The target is a DUF4326 domain-containing protein from Alphaproteobacteria: MGDAPRRVQLSRAKGWRLPPNSVKVDRSTKFGNPFVPGRDNPFLPGRKVEDRRHAWRLFQGHAPNNEKLVAAARVELRGKNLACWCPLPGPGEPDTCHAAVLLEIANGPVCEPVGAA

The starting binder is an antibody Fv: VH: QVQLVQSGAEVKKPGSSVKVSCKASGYTFKYSIISWVRQAPGQGLEYLGIIYLLLDAINYNEKFKGRVTITADKSTSTAYMELSSLRSEDTAVYYCARNTNPDPGSNGVGQVWGQGTMVTVSS VL: DVVMTQSPLSLPVTLGQPASISCRSSQSIEDSYGFIRLYWFQQRPGQSPRRLIYETDTRDSGVPDRFSGSGSGTDFTLKISRVEAEDVGVYYCMQGYGMPATFGQGTKLEIK

Folding the sequences together gives this model.
């Protein structure tokens, strides 16, 4: 059995290459996180998205409820490594990148929507 | 299938409080976005507020001057709306509604509705 | 508060004929992401409301295609291309841009 799909950090370092079986999920794609630090927080009128961790939390609340995004992720992202620019988490720390949310959505059970459980 | 089941009808005296429950099933509750709306007999719809459970964010209709409190208990998959200092004009059917396909920034009312809870305020 | 004004408030319609309900907002209801936060609900007699349309023109799943929404700026319309007996009820527009969200007065659709 091959390795489980993982989150990959994009790099501009000389000689760095995207691993095989990887898809970019940055903001230029339909899989990008629409919540950007400093932009309006659409869930709390008058408030801003505070920082990257806050943007990740907003995406956690948004993505599982977006049926079109969930369906697309299960077709296009299932079984693939997901690449974005966010730093990888340290050992034992949660990955606060929207790509980690997409990994869970894309590779979870297909019976019915289940949250990040 | 997502379902919202509300607590039963209540008869209350002016000045008291009521707490209506809304139990969700068929979906992971911690991602729920639940709004509360009421309808006085023979009248239209009035928005009370909305809770975004994962975000711990709540927006209230300020018309109620802090009389409305929206909470949730994730362990029982139940949202609550409490209305205090009841008046006869608070007599209405109270609904919870859940968005199953929200867009970012929606203060909207969802497509899945509870059955309604009649609250009657009379002396 | 954003005021939502519906017309007509009463709409008797012959079965099989089209119906049109107008809704006007007192200000723009487009957010900074470009979403126009206009919604339509149907409430059949004795039932909870049901959302028909979100974001001005997008039908919810399971809503018949004879229902359509349109509009721009502050003027919005719900159309029923051919009214059926099951369409009897009260129709509400709602804006979800401002806080609080607000509803129109309702339009009672009846078969004449």
């Amino acid at each position: 059995m091959g390795d489980a799909p993982r989150r990959v950090q994009l790099s501009r370092a000389k000689g760095w290459r995207l691993p095989p079986n990887s898809v970019k999920v940055d903001r230029s794609t339909k899989f990008g996180n629409p919540f950007v630090p400093g932009r309006d927080n659409p869930f709390l009128p008058g408030r801003k998205v505070e920082d990257r961790r806050h943007a990740w939390r907003l995406f956690q609340g948004h993505a599982p409820n977006n049926e079109k995004l969930v369906a697309a992720a299960r077709v296009e992202l299932r079984g693939k490594n997901l690449a974005c620019w966010c730093p990888l988490p340290g050992p034992g720390e949660p990955d606060t990148c929207h790509a980690a949310v997409l990994l869970e959505i894309a590779n979870g059970p297909v019976c019915e929507p289940v949250g990040a459980a | 299938q997502v379902q919202l089941v509300q607590s039963g009808a209540e008869v209350k005296k002016p000045g008291s409080s009521v707490k209506v429950s809304c139990k969700a099933s068929g979906y992971t509750f911690k991602y729920s976005i639940i709004s509360w709306v009421r309808q006085a007999p023979g009248q239209g719809l009035e928005y009370l507020g909305i809770i975004y459970l994962l975000l711990d964010a709540i927006n209230y209709n300020e018309k109620f001057k802090g009389r409305v409190t929206i909470t949730a208990d994730k362990s029982t998959s139940t949202a609550y709306m409490e209305l205090s200092s009841l008046r006869s004009e608070d007599t209405a059917v109270y609904y919870c509604a859940r968005n199953t396909n929200p867009d970012p920034g929606s203060n909207g009312v969802g497509q899945v509705w509870g059955q309604g809870t009649m609250v009657t305020v009379s002396s | 508060d954003v005021v939502m004004t519906q017309s007509p408030l009463s709409l008797p319609v012959t079965l099989g004929q089209p119906a049109s309900i107008s809704c006007r907002s007192s200000q723009s209801i487009e957010d900074s992401y470009g979403f126009i936060r206009l919604y339509w609900f149907q409430q059949r007699p004795g039932q909870s409301p049901r959302r028909l349309i979100y974001e001005t023109d997008t039908r919810d799943s399971g809503v018949p295609d004879r229902f359509s929404g349109s509009g721009s700026g502050t003027d919005f319309t719900l159309k029923i291309s051919r009214v059926e007996a099951e369409d009897v009820g009260v129709y509400y527009c709602m804006q979800g841009y401002g806080m609080p969200a607000t509803f129109g007065q309702g339009t009672k659709l009846e078969i004449k």

The site combines loop residues, including Pro34, Phe35, Arg39, Asp40 and Pro42 to Pro45, with helical residues such as Arg57, Leu58, Gly61, Asn65, Glu67 and Glu104. Binder residues carry H: or L: for the heavy or light chain, target residues have no prefix, and numbering is sequential along each chain. Each candidate is compared with the parent sequence, the best design so far. All structures and outcomes are computed predictions about the interface, not measurements.

Problem: Tighter or looser binding after H:Tyr27Trp, H:Tyr31Val and H:Ser106Lys?

Solution: Looser, by prediction. CDR-H1 gains a larger ring at one position and loses a ring at another, while CDR-H3 gains a positive charge. Neither the starting binder nor this candidate can be placed reliably on the target, so contacts cannot explain the loss.

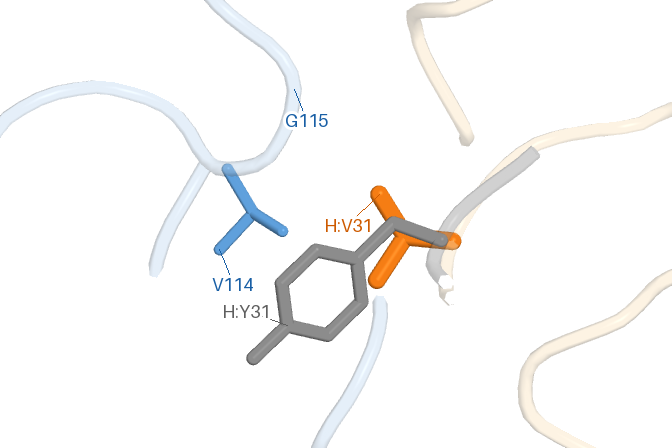
H:Tyr31Val near target Val114 and Gly115, with the old binder laid onto the new pose, the old side chain gray, the new orange and the target's residues blue. In every panel, a dashed line is a polar contact in that particular model; a bond that most other predictions lack is treated as absent in the text.

Problem: Is the candidate with H:Tyr27Gln, H:Leu55Tyr and H:Asn59Leu worse at binding than the parent sequence?

Solution: Yes, it is predicted to be worse. CDR-H1 trades a ring for an amide, and CDR-H2 gains aromatic and aliphatic surface. The pose stays uncertain, and no single mutation can be blamed.

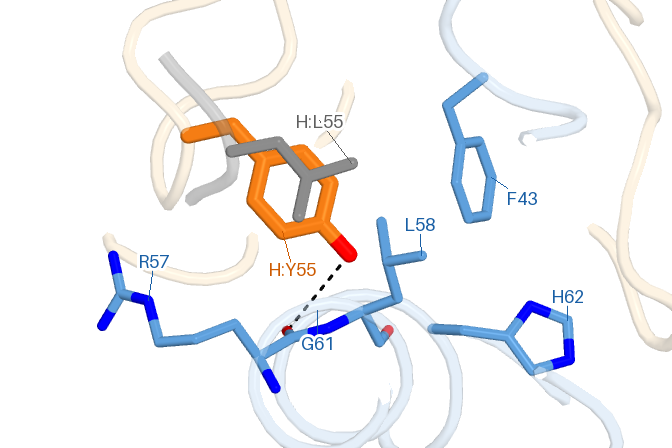
H:Leu55Tyr with target Phe43, Arg57, Leu58, Gly61 and His62.

Problem: How would you describe the impact of H:Tyr52Trp on binding?

Solution: Negative, most likely, as modelled. Tryptophan enlarges this CDR-H2 ring and removes its hydroxyl. Either change might matter, but there is no dependable pose to tell them apart.

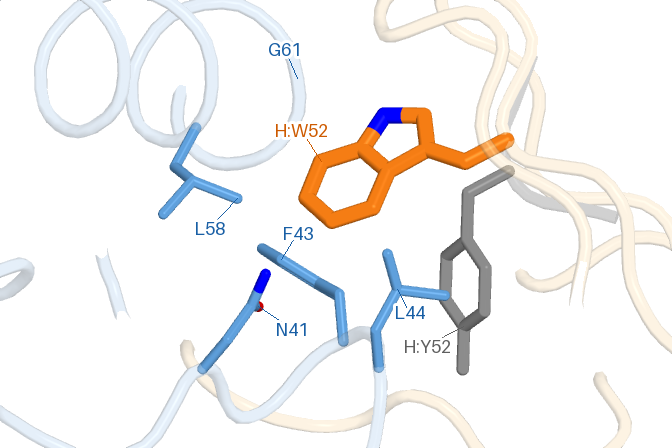
H:Tyr52Trp with target Asn41, Phe43, Leu44 and Leu58.

Problem: Could H:Arg98Ser give the binder a tighter hold on the target?

Solution: No, a looser hold is predicted. At the base of CDR-H3, serine lacks arginine's reach and charge. These may be useful here, though the contacts remain unresolved.

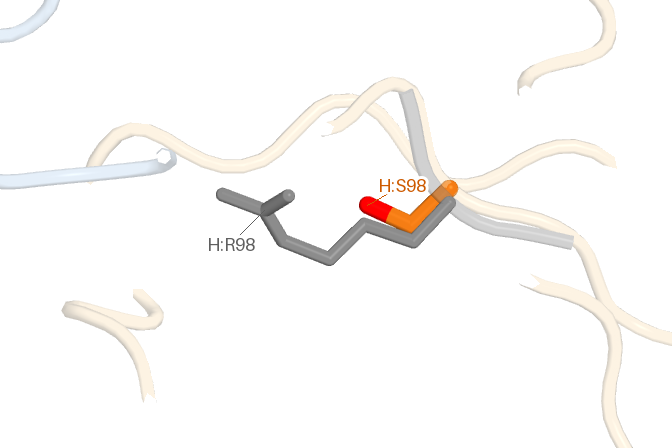
H:Arg98Ser, with the old binder laid onto the new pose and no target residue close enough to draw.

Problem: Do H:Asn101Leu, L:Ser32His and L:Tyr33Ala leave affinity intact?

Solution: No, predicted affinity drops. CDR-H3 loses a polar amide, while CDR-L1 swaps a small hydroxyl for an imidazole and loses the neighboring ring. Their effects cannot be separated, and the placement is still doubtful.

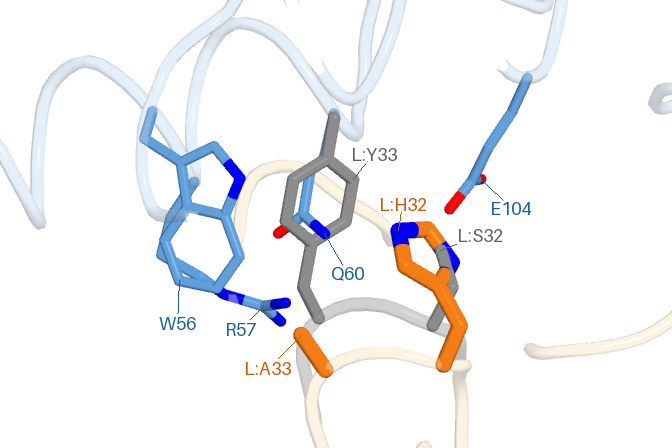
L:Tyr33Ala and L:Ser32His near target Trp56, Arg57, Gln60 and Glu104, with the old binder laid onto the new pose.

Problem: Tighter or looser binding after L:Tyr33Met?

Solution: Neither, really, in the prediction. Methionine's long hydrophobic side chain may stand in for the ring in CDR-L1, though no reliable pose confirms this. The parent sequence keeps tyrosine.

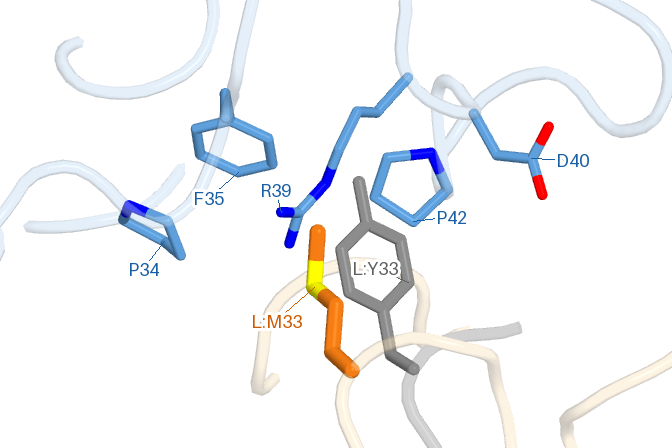
L:Tyr33Met with target Pro34, Phe35, Arg39, Asp40 and Pro42.

Problem: Is the candidate with H:Leu54Phe, H:Asn101Pro and H:Pro102Lys worse at binding than the parent sequence?

Solution: No, their predicted binding is comparable. This candidate does, however, adopt a credible pose. In CDR-H2, H:Phe54 rests against Phe43, Arg57, Leu58 and Gly61, and its backbone hydrogen-bonds to Arg57. In CDR-H3, H:Pro101 meets Phe43 and Asn65, and H:Lys102 forms a salt bridge with Glu67. Gains and costs may cancel, and none of the mutations is carried forward from this candidate.

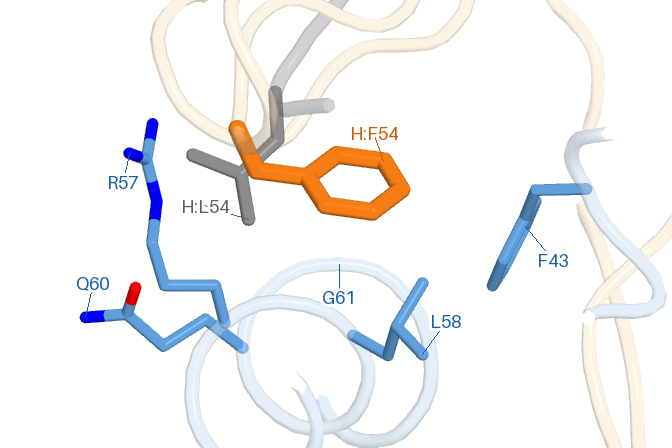
H:Leu54Phe with target Phe43, Arg57, Leu58, Gln60 and Gly61.

Problem: How would you describe the impact of L:Tyr33Gly on binding?

Solution: Most likely negative, by prediction. Glycine removes the side chain and makes CDR-L1 more flexible. Contacts are uncertain, but since methionine is tolerated, bulk or backbone restraint may matter more than aromaticity.

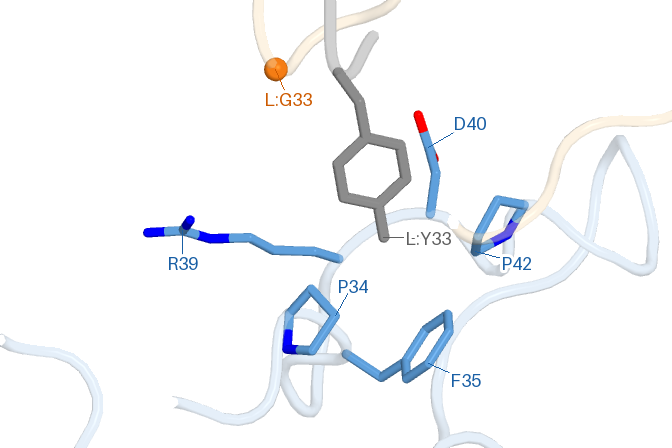
L:Tyr33Gly with target Pro34, Phe35, Arg39, Asp40 and Pro42.

Problem: Could H:Tyr27Pro, H:Tyr31Asp and H:Asn107Asp give the binder a tighter hold?

Solution: No, the modelled hold is looser. CDR-H1 loses two rings, and both it and CDR-H3 gain negative charge. Without a settled pose, the cause stays open.

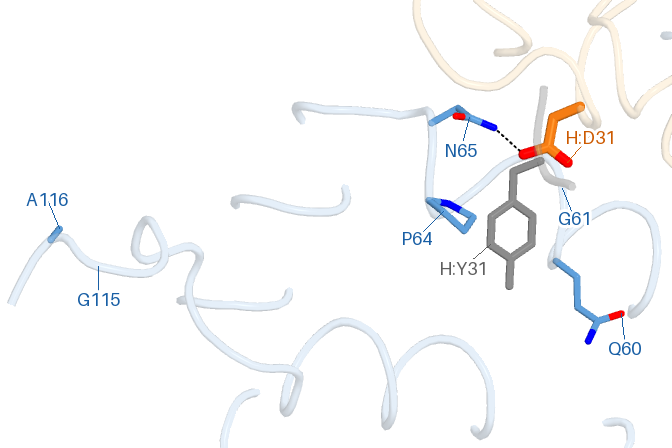
H:Tyr31Asp with target Gln60, Gly61, Pro64 and Asn65.

Problem: Does H:Lys30Tyr leave affinity intact?

Solution: No, computed affinity drops. A neutral ring replaces a flexible, positive side chain in CDR-H1. The charge may be useful, although neither pose is firm enough to identify a partner.

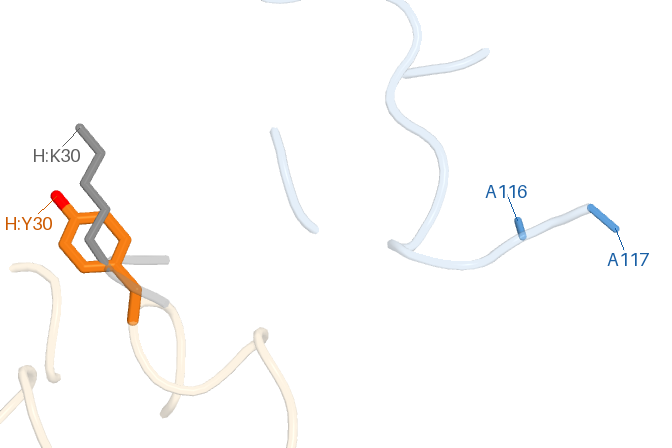
H:Lys30Tyr with target Ala116 and Ala117.

Problem: Tighter or looser binding after H:Pro104Ser?

Solution: Looser, as modelled. Proline offers CDR-H3 stiffness and a compact nonpolar surface. Losing either could explain the result, but no trustworthy contacts decide it.

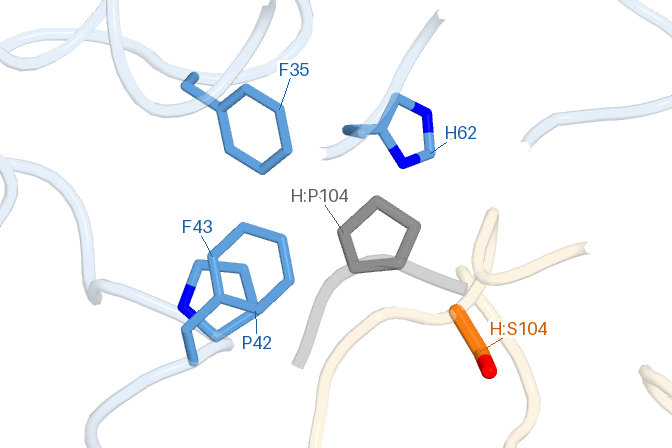
H:Pro104Ser with target Phe35, Pro42, Phe43 and His62.

Problem: Is the candidate with H:Asn99Ala, H:Pro102Lys and L:Tyr33Leu worse at binding than the parent sequence?

Solution: Yes, worse by prediction. CDR-H3 loses an amide and trades a proline for a charge, while CDR-L1 retains hydrophobic bulk. With combined mutations and an unclear pose, this says little about leucine alone.

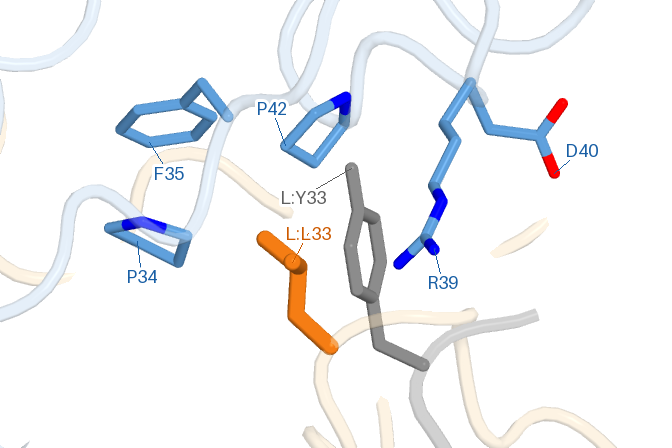
L:Tyr33Leu with target Pro34, Phe35, Arg39, Asp40 and Pro42.

Problem: How would you describe the impact of H:Leu55Lys on binding?

Solution: The expected impact is negative. This CDR-H2 position may prefer a nonpolar side chain, since burying lysine's charge is costly. The geometry is too uncertain to confirm that.

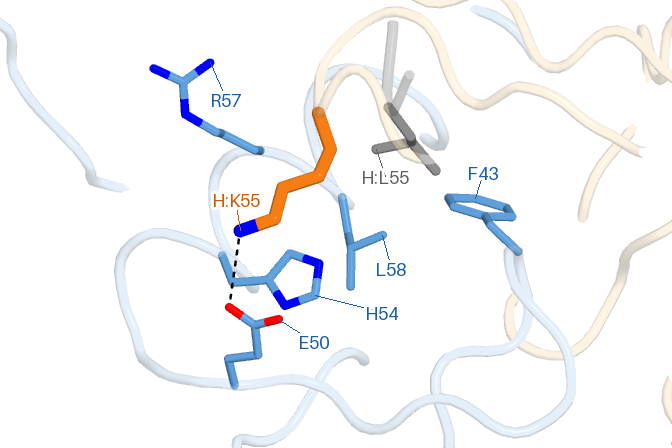
H:Leu55Lys with target Phe43, Glu50, His54, Arg57 and Leu58.

Problem: Could H:Leu54Phe alone give the binder a tighter hold?

Solution: Yes, a far tighter hold is predicted, and this candidate becomes the parent sequence. With leucine, the binder has no dependable placement. H:Phe54 nestles against Phe43, Leu58, Gln60 and Gly61, and its backbone hydrogen-bonds to Arg57. Glycine leaves an opening on a helix surface, which a flat ring plausibly covers better than branched leucine while also reaching the hydrophobic neighbors. The same mutation brings no net gain alongside H:Asn101Pro and H:Pro102Lys, suggesting that this pair offsets it.

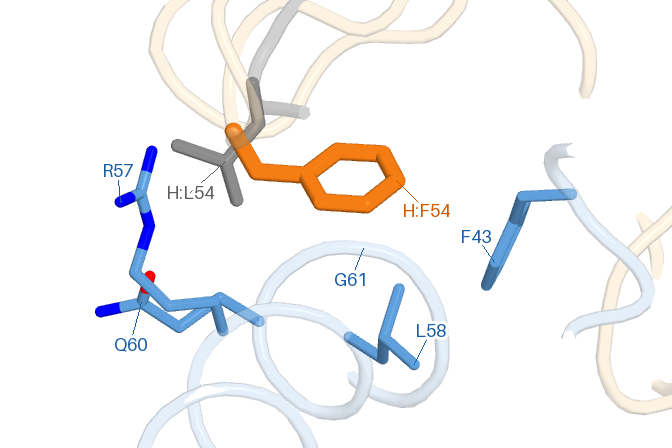
H:Leu54Phe with target Phe43, Arg57, Leu58, Gln60 and Gly61.

Problem: Does H:Pro102Lys leave the new parent sequence's affinity intact?

Solution: No, predicted affinity drops sharply, so proline stays. Lysine keeps this CDR-H3 position's backbone hydrogen bond to Asn66 and adds packing and a salt bridge with Glu67, while L:Ser32 gains contact with Asp40. However, the backbone-to-backbone hydrogen bond between H:Asn101 and Asn65 disappears. Proline probably holds the loop in a shape that supports this bond, and an exposed salt bridge may be poor compensation. That would also fit both earlier candidates containing this lysine, neither of which improves.

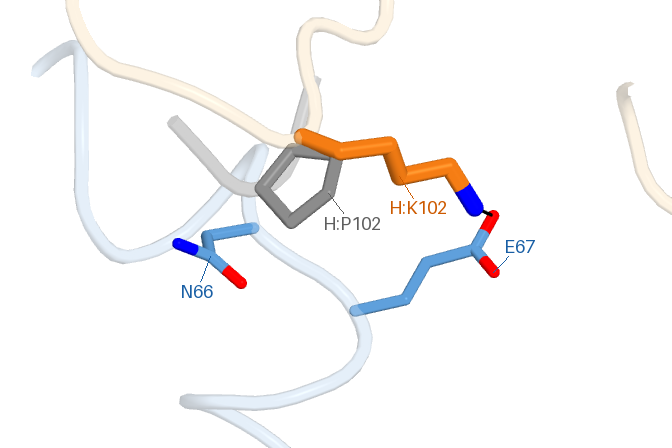
H:Pro102Lys with target Asn66 and Glu67.

Problem: Tighter or looser binding after H:Thr28Val, H:Thr100Val and H:Gln111His?

Solution: Tighter, by prediction, and all three are kept. In CDR-H3, H:Thr100 only grazes Asn65 and Glu67, whereas valine, with a methyl replacing the hydroxyl, sits against Glu67. H:Gln111 brushes Glu67, but histidine makes no lasting contact, and neither residue at H:28 in CDR-H1 makes one.

Nearby, H:Asn101 gains packing with Glu67 and a hydrogen bond to its backbone. H:Pro102 now leans on Asn65 but loses its backbone bond to Asn66. The loop may be better seated, though no mutation can be credited individually.

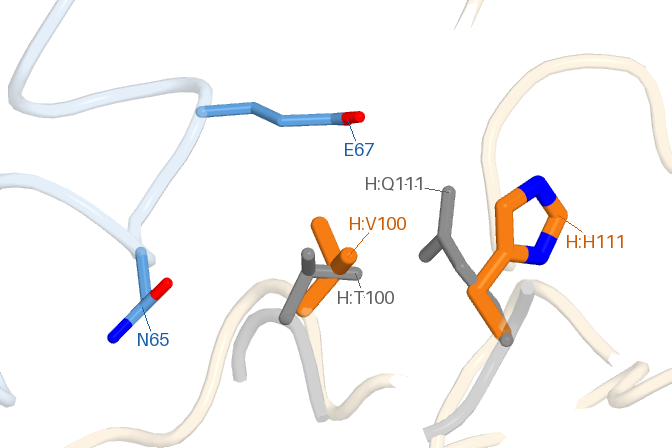
H:Thr100Val and H:Gln111His with target Asn65 and Glu67.

The best design overall carries H:Thr28Val, H:Leu54Phe, H:Thr100Val and H:Gln111His: VH: QVQLVQSGAEVKKPGSSVKVSCKASGYVFKYSIISWVRQAPGQGLEYLGIIYLFLDAINYNEKFKGRVTITADKSTSTAYMELSSLRSEDTAVYYCARNVNPDPGSNGVGHVWGQGTMVTVSS VL: DVVMTQSPLSLPVTLGQPASISCRSSQSIEDSYGFIRLYWFQQRPGQSPRRLIYETDTRDSGVPDRFSGSGSGTDFTLKISRVEAEDVGVYYCMQGYGMPATFGQGTKLEIK

Its predicted binding is far better than the starting binder's, and its interface is modelled with moderate confidence.

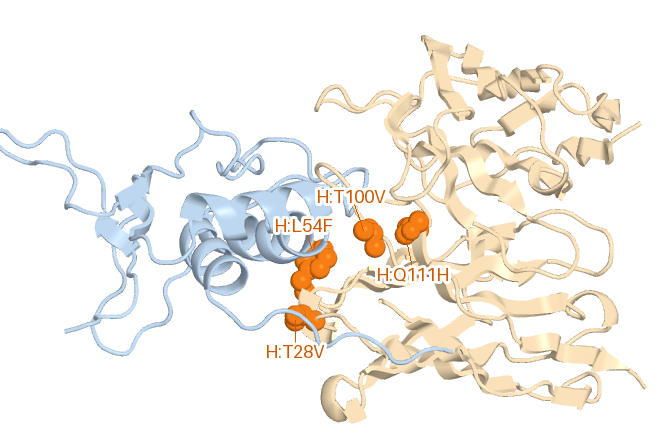
The whole final complex, with the target pale blue, the binder pale orange and side chains that differ from the start as orange spheres.

Above all, the predictions favor phenylalanine at H:54, facing Phe43, Leu58 and Gly61. Hydrophobic neighbors complete this patch: H:Ile33 meets Phe43, H:Leu55 meets Leu58, and H:Tyr52 lies against Phe43 and Leu44 while hydrogen-bonding to the Phe43 backbone.

In CDR-H3, they favor a restrained loop with polar partners for Asn65 to Glu67. H:Arg98 bonds to Asn65, H:Asn101 to the backbones of Asn65 and Glu67, and H:Asp103 to Asn66. H:Val100 and H:Pro102 add compact packing, and H:Pro104 fits against Pro34, Phe35 and His62.

Around these, they favor a positive H:Lys30 paired with Glu104, and a tyrosine at H:31 that bonds to Glu104 and covers Gln60 and Pro64. The light chain supplies a small polar L:Ser32 for Asp40 and a bulky L:Tyr33 for Pro34, Arg39 and Pro42.

The predictions argue most strongly against lysine at H:102, despite its salt bridge. Judged from the uncertainly placed starting binder, they also disfavor tyrosine at H:30, tryptophan at H:52, lysine at H:55, serine at H:98 or H:104, and glycine at L:33.